# Varying a minibinder against a PRELI/MSF1 domain-containing protein

Our target is a PRELI/MSF1 domain-containing protein from Xylariales.

Target sequence: MKVFSNKCTFNYSWEEVSAANWQKYCPWNEKSTHVIAVDTLSREVDSETGILRTERLITCKQSVPDWLKAVIGCTESSQVLETSYVNPTEKTVTMVSQNITWANLVRVQETVIYRPVSATQTEFEQAARITALCGGWQRIKNSIEDSLVTRFKENAMKGKEGFECVLEMSRRVFAEERERERLLLNQGKMMA

Starting binder: MTSEEIFKELFEEVSEKLNEKNRQALKLFVFLYLSQGADDPEAFEKALKELIDFLKEMLEELKS

Backbone model:
């Protein structure tokens, strides 16, 4: 088993992050272009706690040359099950993910947590546990685990950039709506 | 020989020495290693050459 961990800070409020998190897989997010489908399987709000639980099936596409597909006999797509929890009382967004594709050969478990550290800053914590489940050849097991750790490292920068783009776009839209409301309110006062 | 041709020969030779579960694991590793940069031809060629070296090392280990 190998682990990857990552921690960073976004200069956005928890409210901004929680709102934007829903849109991070949107088609216009160029940093998530490997994601080709997001299917919401369930969405429920716990009436006592207010926690929003969402299950999503994430489909990713990784193109490889046709000759390589023929040699290894694989599909270009893979699926991940993501369960998210938005807790408005504790002000957290938690996402837990596990691979569906290749689950007989490797278990990849990821946890992401967003927490406020101030009124204007949100902390991101990411942990992944990678366990190759294949046979007794330790070199192949190590190679699978190492490749996935490297993939997590490389994707962490792209994921951060992509989410920052969503956050910035969301902030601009939100600021425009606030300015429109302010102008309409002032017009209403003048008319009264 | 192209890197593609060298890889195919090495992959087949290594695969013949593995049981079915380890062959599937090798296929997964190859996919993971080559798919991350598949849209950049220079990065893909570099990764393919690194994988060729990996397969050569595996083959030597399997022969001993």
């Amino acid at each position: 088993m190998k682990v990857f961990s990552n921690k960073c800070t976004f200069n956005y409020s928890w409210e901004e992050v929680s709102a934007a998190n829903w849109q991070k897989y949107c088609p216009w997010n160029e940093k998530s272009t490997h994601v080709i489908a997001v299917d919401t399987l369930s969405r429920e709000v716990d009436s006592e706690t207010g926690i929003l639980r969402t299950e999503r099936l994430i489909t990713c596409k990784q193109s490889v040359p046709d000759w390589l597909k023929a040699v290894i006999g694989c599909t270009e797509s893979s699926q991940v099950l993501e369960t998210s929890y938005v807790n408005p009382t504790e002000k957290t967004v938690t996402m837990v993910s596990q691979n569906i594709t290749w689950a007989n050969l490797v278990r990849v478990q990821e946890t992401v947590i967003y927490r406020p550290v101030s009124a204007t800053q949100t902390e991101f914590e990411q942990a992944a546990r990678i366990t190759a489940l294949c046979g007794g050849w330790q070199r192949i097991k190590n190679s699978i685990e190492d490749s996935l750790v490297t993939r997590f490292k490389e994707n962490a920068m792209k994921g951060k950039e992509g989410f920052e783009c969503v956050l910035e776009m969301s902030r601009r839209v939100f600021a425009e709506e606030r300015e429109r409301e302010r102008l309409l309110l002032n017009q209403g006062k003048m008319m009264a | 020989m192209t890197s593609e041709e060298i890889f195919k020969e090495l992959f087949e030779e290594v695969s013949e020495k593995l049981n079915e579960k380890n062959r599937q694991a090798l296929k997964l590793f190859v996919f993971l290693y080559l798919s991350q940069g598949a849209d950049d031809p220079e990065a893909f060629e570099k990764a393919l050459k690194e994988l060729i070296d990996f397969l050569k090392e595996m083959l030597e280990e399997l022969k001993s």

Every structure we discuss, and every gain, loss or tie, is computed rather than measured.

## 1. Positions 21 and 36

We begin by changing the binder's K to R at position 21 and Q to M at position 36. The modelled interface holds about steady. R21 keeps the hydrogen bond to the target's L133 backbone and adds one to the N104 backbone, but leaves C134. M36 trades hydrogen bonds with target R151 and N155 for packing against R151 and E154. Gains and losses may cancel, and the starting design remains the current lead.

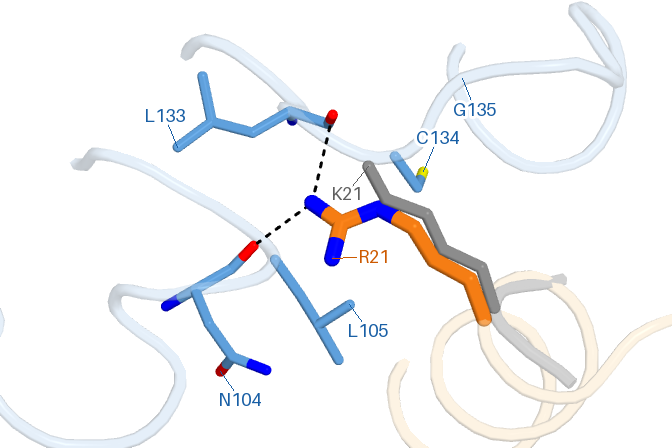
K to R at position 21 beside N104, L133 and C134, with the old side chain gray, the new one orange and target residues blue. The close-ups each come from a single predicted structure, whose polar contacts are dashed; the description keeps to bonds found in a majority of the models.

## 2. Positions 27 and 35

Now take K to Y at position 27 and S to Q at position 35. The modelled interface deteriorates sharply. Both helix 2 residues keep a partner on the target, I72 and R151 respectively, but Q35 loses Q62. Binder V30 and L48 also lose their packing, and Q36 its hydrogen bond to R151. Perhaps the larger side chains unsettle the fit.

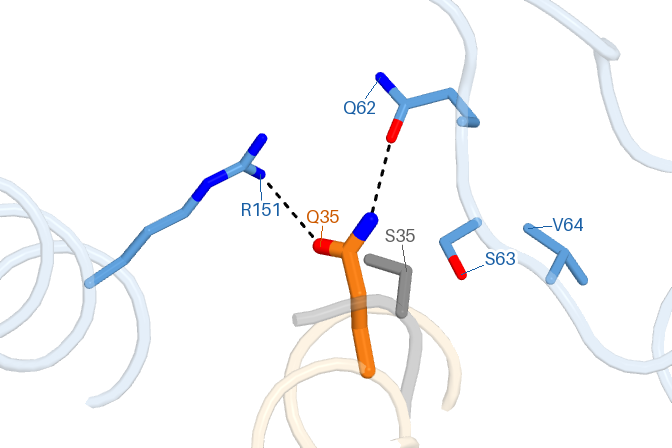
S to Q at position 35, with target Q62, S63 and R151.

## 3. Positions 26, 38 and 62

With L to S at position 26, A to Q at position 38 and L to V at position 62, the modelled interface is essentially unchanged. Binder positions 26 and 38 only graze the target, before and after, and V62 still rests on target W137. That probably explains the tolerance. We keep the current lead.

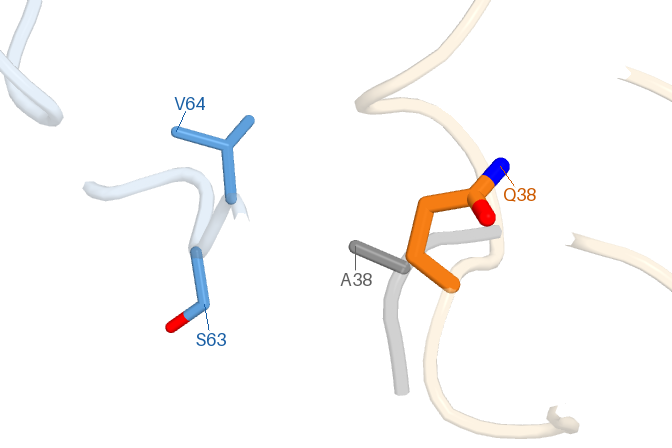
A to Q at position 38, near target S63 and V64.

## 4. Positions 4 and 38

This variant has E to F at position 4 and A to I at position 38, and its modelled interface deteriorates. F4 stays against the target's W67, while I38, in a loop, now presses on target S63 and P65. However, the binder's L32 and Q36 lose their hydrogen bonds to R151, and K8 loses W67. Added hydrophobic bulk may be displacing useful contacts.

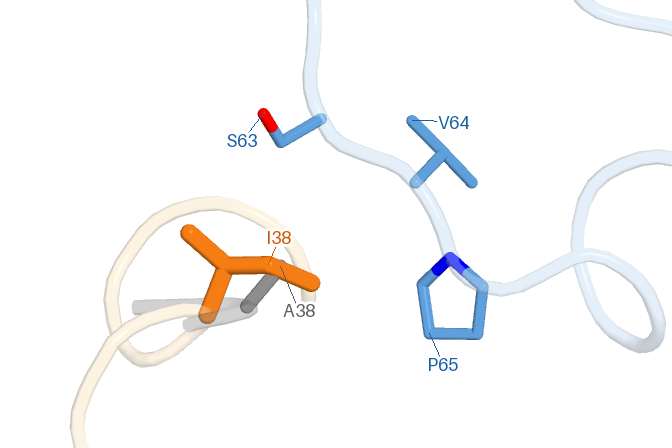
A to I at position 38, with target S63, V64 and P65.

## 5. Positions 4 and 24

What about E to K at position 4 and Q to E at position 24? The modelled interface stays much the same. The new residues keep their target partners, W67 and L105, though binder K21 loses its hydrogen bond. These contacts presumably use the carbon portion of each side chain, leaving the charge free to vary. Neither mutation is kept.

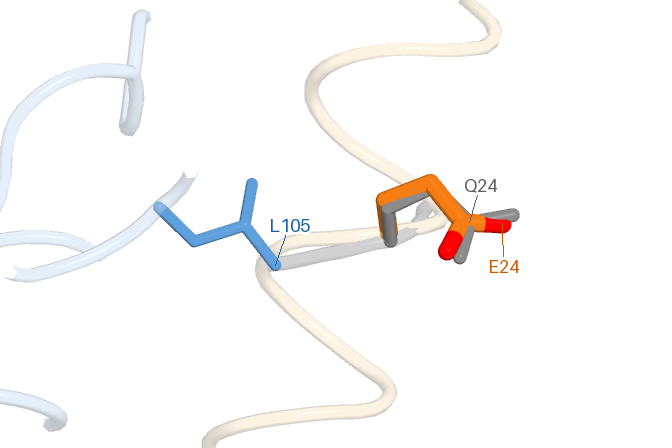
Q to E at position 24, beside target L105.

## 6. Positions 21 and 22

Next come K to W at position 21 and N to M at position 22, which leave the modelled interface about level. W21 gives up a hydrogen bond and spreads over target L105, L133 and C134. M22 packs against W137 and I140, which N22 only brushed. More nonpolar contact brings no evident benefit here, so the current lead stands.

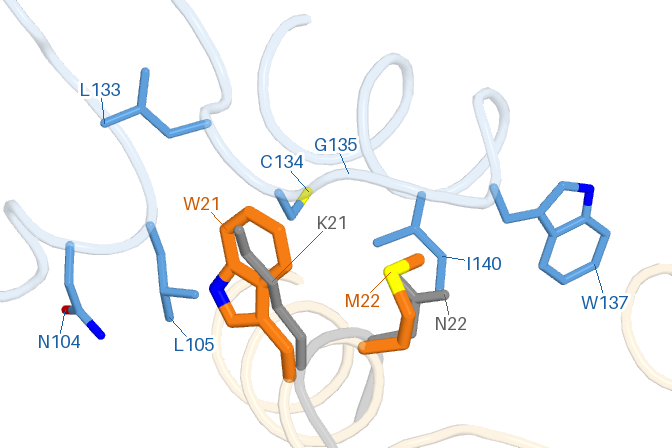
K to W at position 21 and N to M at position 22, with target L105, L133, C134, W137 and I140.

## 7. Positions 24, 44 and 57

We combine Q to N at position 24, F to D at position 44 and E to D at position 57. The modelled interface deteriorates. N24 still meets target L105, and D57 keeps the salt bridge to R139, though not the packing. D44, in helix 3, loses the phenyl ring's contacts with target P65 and W67. A small charged group is a poor match for those rings, making it my main suspect.

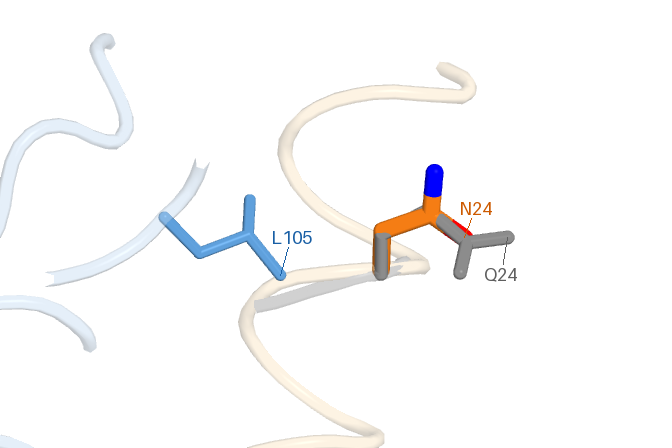
Q to N at position 24, beside target L105.

## 8. Positions 7, 27 and 61

Here we have F to Y at position 7, K to Q at position 27 and E to G at position 61. A large deterioration of the modelled interface follows. Y7 shifts from target W67 to V71, and Q27 swaps packing on I72 for a hydrogen bond to its backbone. G61 loses both W137 and the salt bridge to R139. With helix 1 neighbours also shedding contacts, the blame could lie in several places.

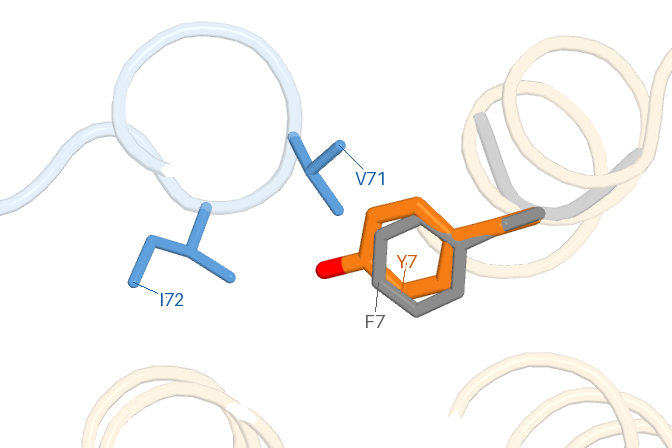
F to Y at position 7 near target V71 and I72, with the old binder laid onto the new pose.

## 9. Positions 31, 32 and 44

The mutations are F to S at position 31, L to M at position 32 and F to N at position 44. The modelled interface deteriorates. F31 lay against target V64, I72 and C74, whereas serine hardly reaches the surface. M32 keeps L148 but loses the backbone hydrogen bond to R151, and N44 makes no lasting contact. Stripping aromatic rings from these nonpolar patches is the likely cost.

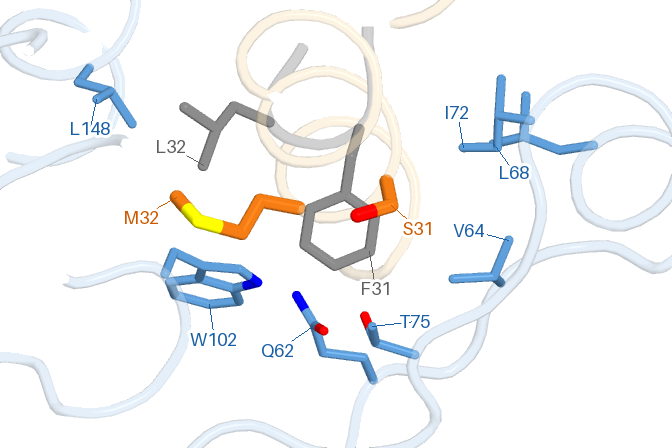
F to S at position 31 and L to M at position 32, with target V64, I72, W102 and L148.

## 10. Positions 4, 25 and 58

With E to K at position 4, A to G at position 25 and M to L at position 58, the modelled interface improves. K4 stays on target W67, G25 largely withdraws from C134, and L58 moves from I140 to W137 and R139. Binder N22 gains a hydrogen bond to the G136 backbone, perhaps because glycine allows a closer approach. K4 appeared in a neutral variant earlier, so I suspect the other mutations. All three enter the new current lead.

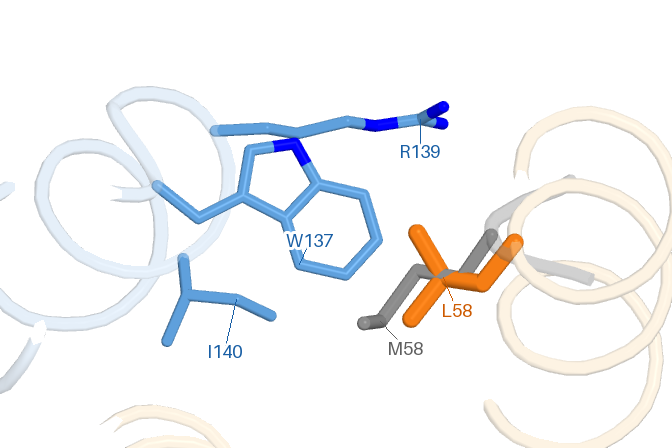
M to L at position 58, with target W137, R139 and I140.

## 11. Positions 7, 36 and 44

On that background, we try F to K at position 7, Q to R at position 36 and F to R at position 44. The modelled interface deteriorates badly. R36 forms a salt bridge with target E154 but abandons R151. K7 and R44 barely reach the target, where the phenylalanines covered W67, L68 and P65. Charged chains seem poor replacements on this hydrophobic patch.

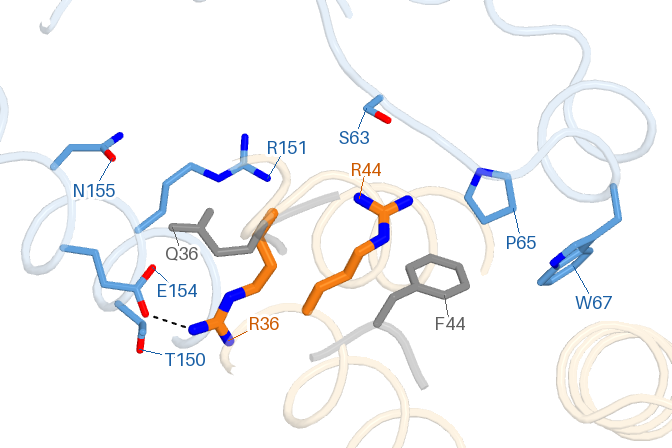
Q to R at position 36 and F to R at position 44, with target P65, W67, R151 and E154.

## 12. Positions 22 and 29

Changing N to D at position 22 and F to Y at position 29 improves the modelled interface. D22 keeps the hydrogen bonds to the target backbone at G136 and W137, where a carboxylate may be a better acceptor for backbone NH groups. Y29 retains S143 and I144 and also reaches S147, a partly polar surface that plausibly suits tyrosine. We cannot divide the credit, and both mutations join the current lead.

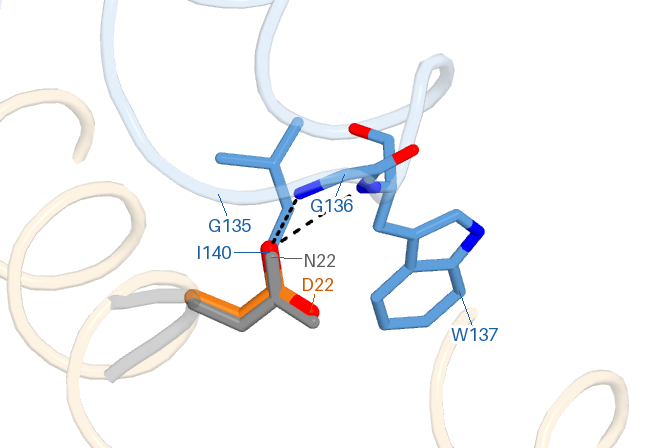
N to D at position 22, with target G135, G136 and W137.

## 13. Positions 4 and 25

Next is K to M at position 4 with G to S at position 25. The modelled interface deteriorates. M4 still lies against target W67, and S25 adds packing on C134 and I140, but the binder's D22 loses its hydrogen bonds to G136 and W137. Alanine at 25 also went without those bonds, suggesting that even a small side chain holds this end of helix 2 away.

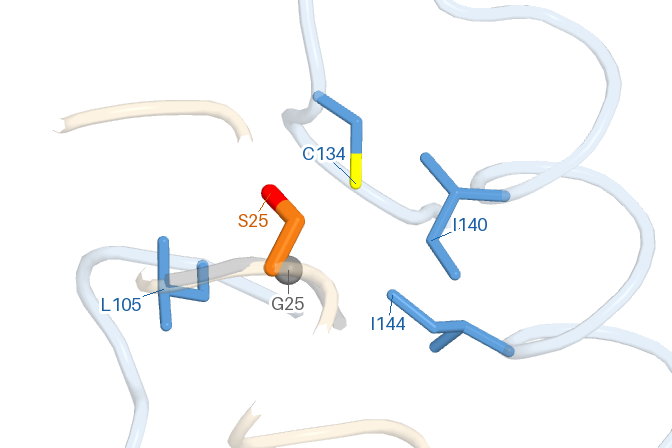
G to S at position 25, with target C134, I140 and I144.

## 14. Positions 28, 54 and 58

Consider L to G at position 28, F to Y at position 54 and L to F at position 58. The modelled interface deteriorates here. Y54 adds a hydrogen bond to target S143, and F58 extends to I140. But G28 vacates the site formed by target W102, L105, V106 and I144. That hydrophobic loss probably outweighs any gain from helix 3.

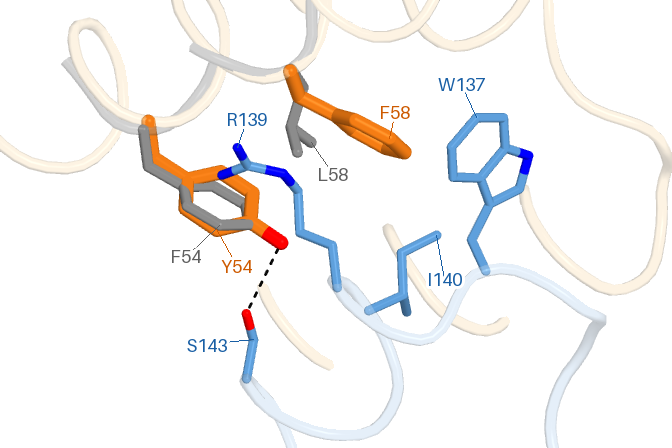
F to Y at position 54 and L to F at position 58, with target W137, R139, I140 and S143.

## 15. Positions 28, 44 and 57

For L to F at position 28, F to Y at position 44 and E to Y at position 57, the modelled interface deteriorates severely. F28 touches the same target residues as leucine, so contacts cannot tell us whether it is too bulky. Y44 keeps P65 but loses W67. Y57 replaces the salt bridge to target R139 with a hydrogen bond and packing, perhaps a poor exchange beside a positive charge.

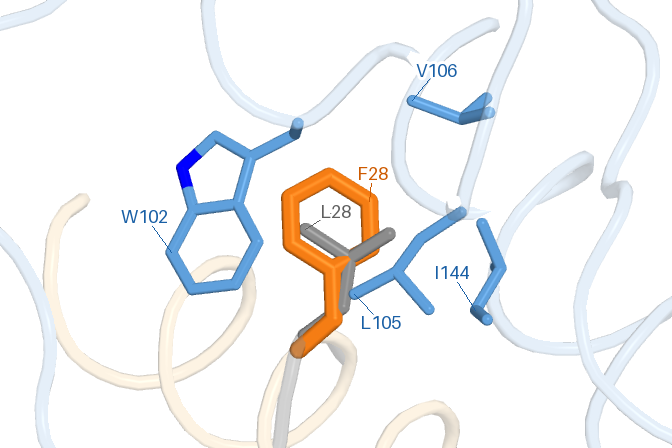
L to F at position 28, with target W102, L105, V106 and I144.

## 16. Positions 31, 36 and 39

This variant carries F to V at position 31, Q to D at position 36 and D to T at position 39. Its modelled interface deteriorates. V31 keeps only target C74, losing the ring's reach to Q62, V64, I72 and W102. D36 forms a salt bridge with R151 but sits near the like-charged E154, which may offset the attraction. Position 39 hardly participates in either form.

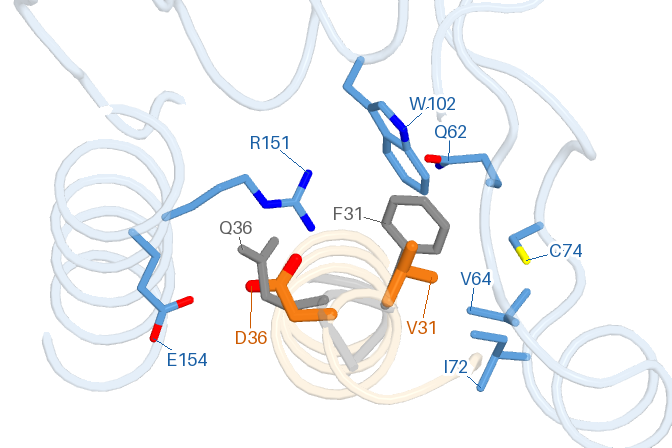
F to V at position 31 and Q to D at position 36, with target V64, C74, W102, R151 and E154.

## 17. Positions 21, 32 and 54

With K to E at position 21, L to I at position 32 and F to Y at position 54, the modelled interface improves. E21 eases away from target G135. I32 keeps L148 and the backbone hydrogen bond to R151 while adding S147. Y54 again hydrogen bonds to S143, this time with binder L28 intact. The snugger packing and new bond are plausible causes, though neither is isolated. All three mutations are kept.

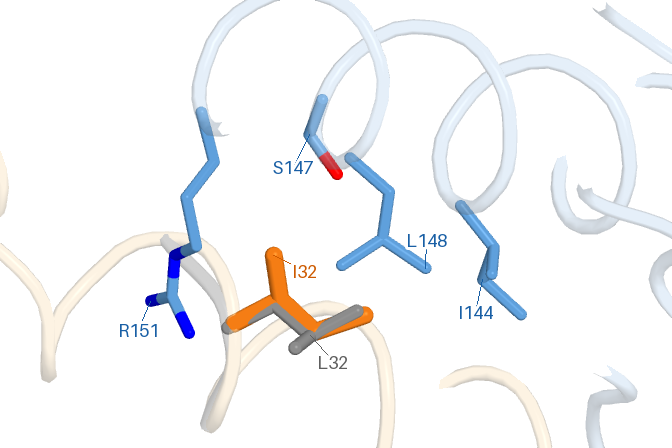
L to I at position 32, with target S147, L148 and R151.

## What this target wants

That last variant is our best overall. It carries K4, E21, D22, G25, Y29, I32, Y54 and L58, and its modelled interface is confidently predicted and greatly improved over the start.

Final binder: MTSKEIFKELFEEVSEKLNEEDRQGLKLYVFIYLSQGADDPEAFEKALKELIDYLKELLEELKS

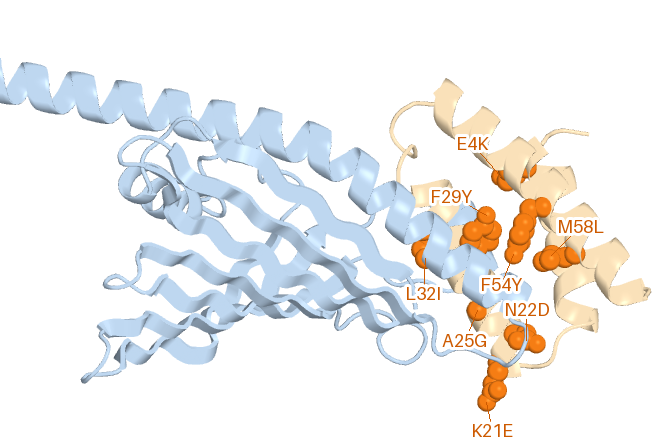
The final complex, with the target pale blue, the binder pale orange and side chains that differ from the start as orange spheres.

The predictions favor a hydrophobic centre on the binder. L28 sits against target W102, L105, V106 and I144, with F31 against V64, I72 and C74, and I32 against L148. F7 and F44 cover the target's W67 region, and every variant replacing either fares worse, even with tyrosine.

Around that centre, they favor well-placed polar groups. Binder D22 meets the target backbone at G136 and W137, with G25 apparently leaving it room. Y29 and Y54 lie by target S143, while E57 and E61 pair with R139, beside L58 on W137. Small S35 and neutral Q36 hydrogen bond to target R151.

Binder positions 4, 21, 26 and 62 look more forgiving. The predictions discourage shrinking the hydrophobic anchors, adding a side chain at 25, placing a charge at 36, or giving up the salt bridges to R139. Because mutations were always tested together, these preferences remain inferences.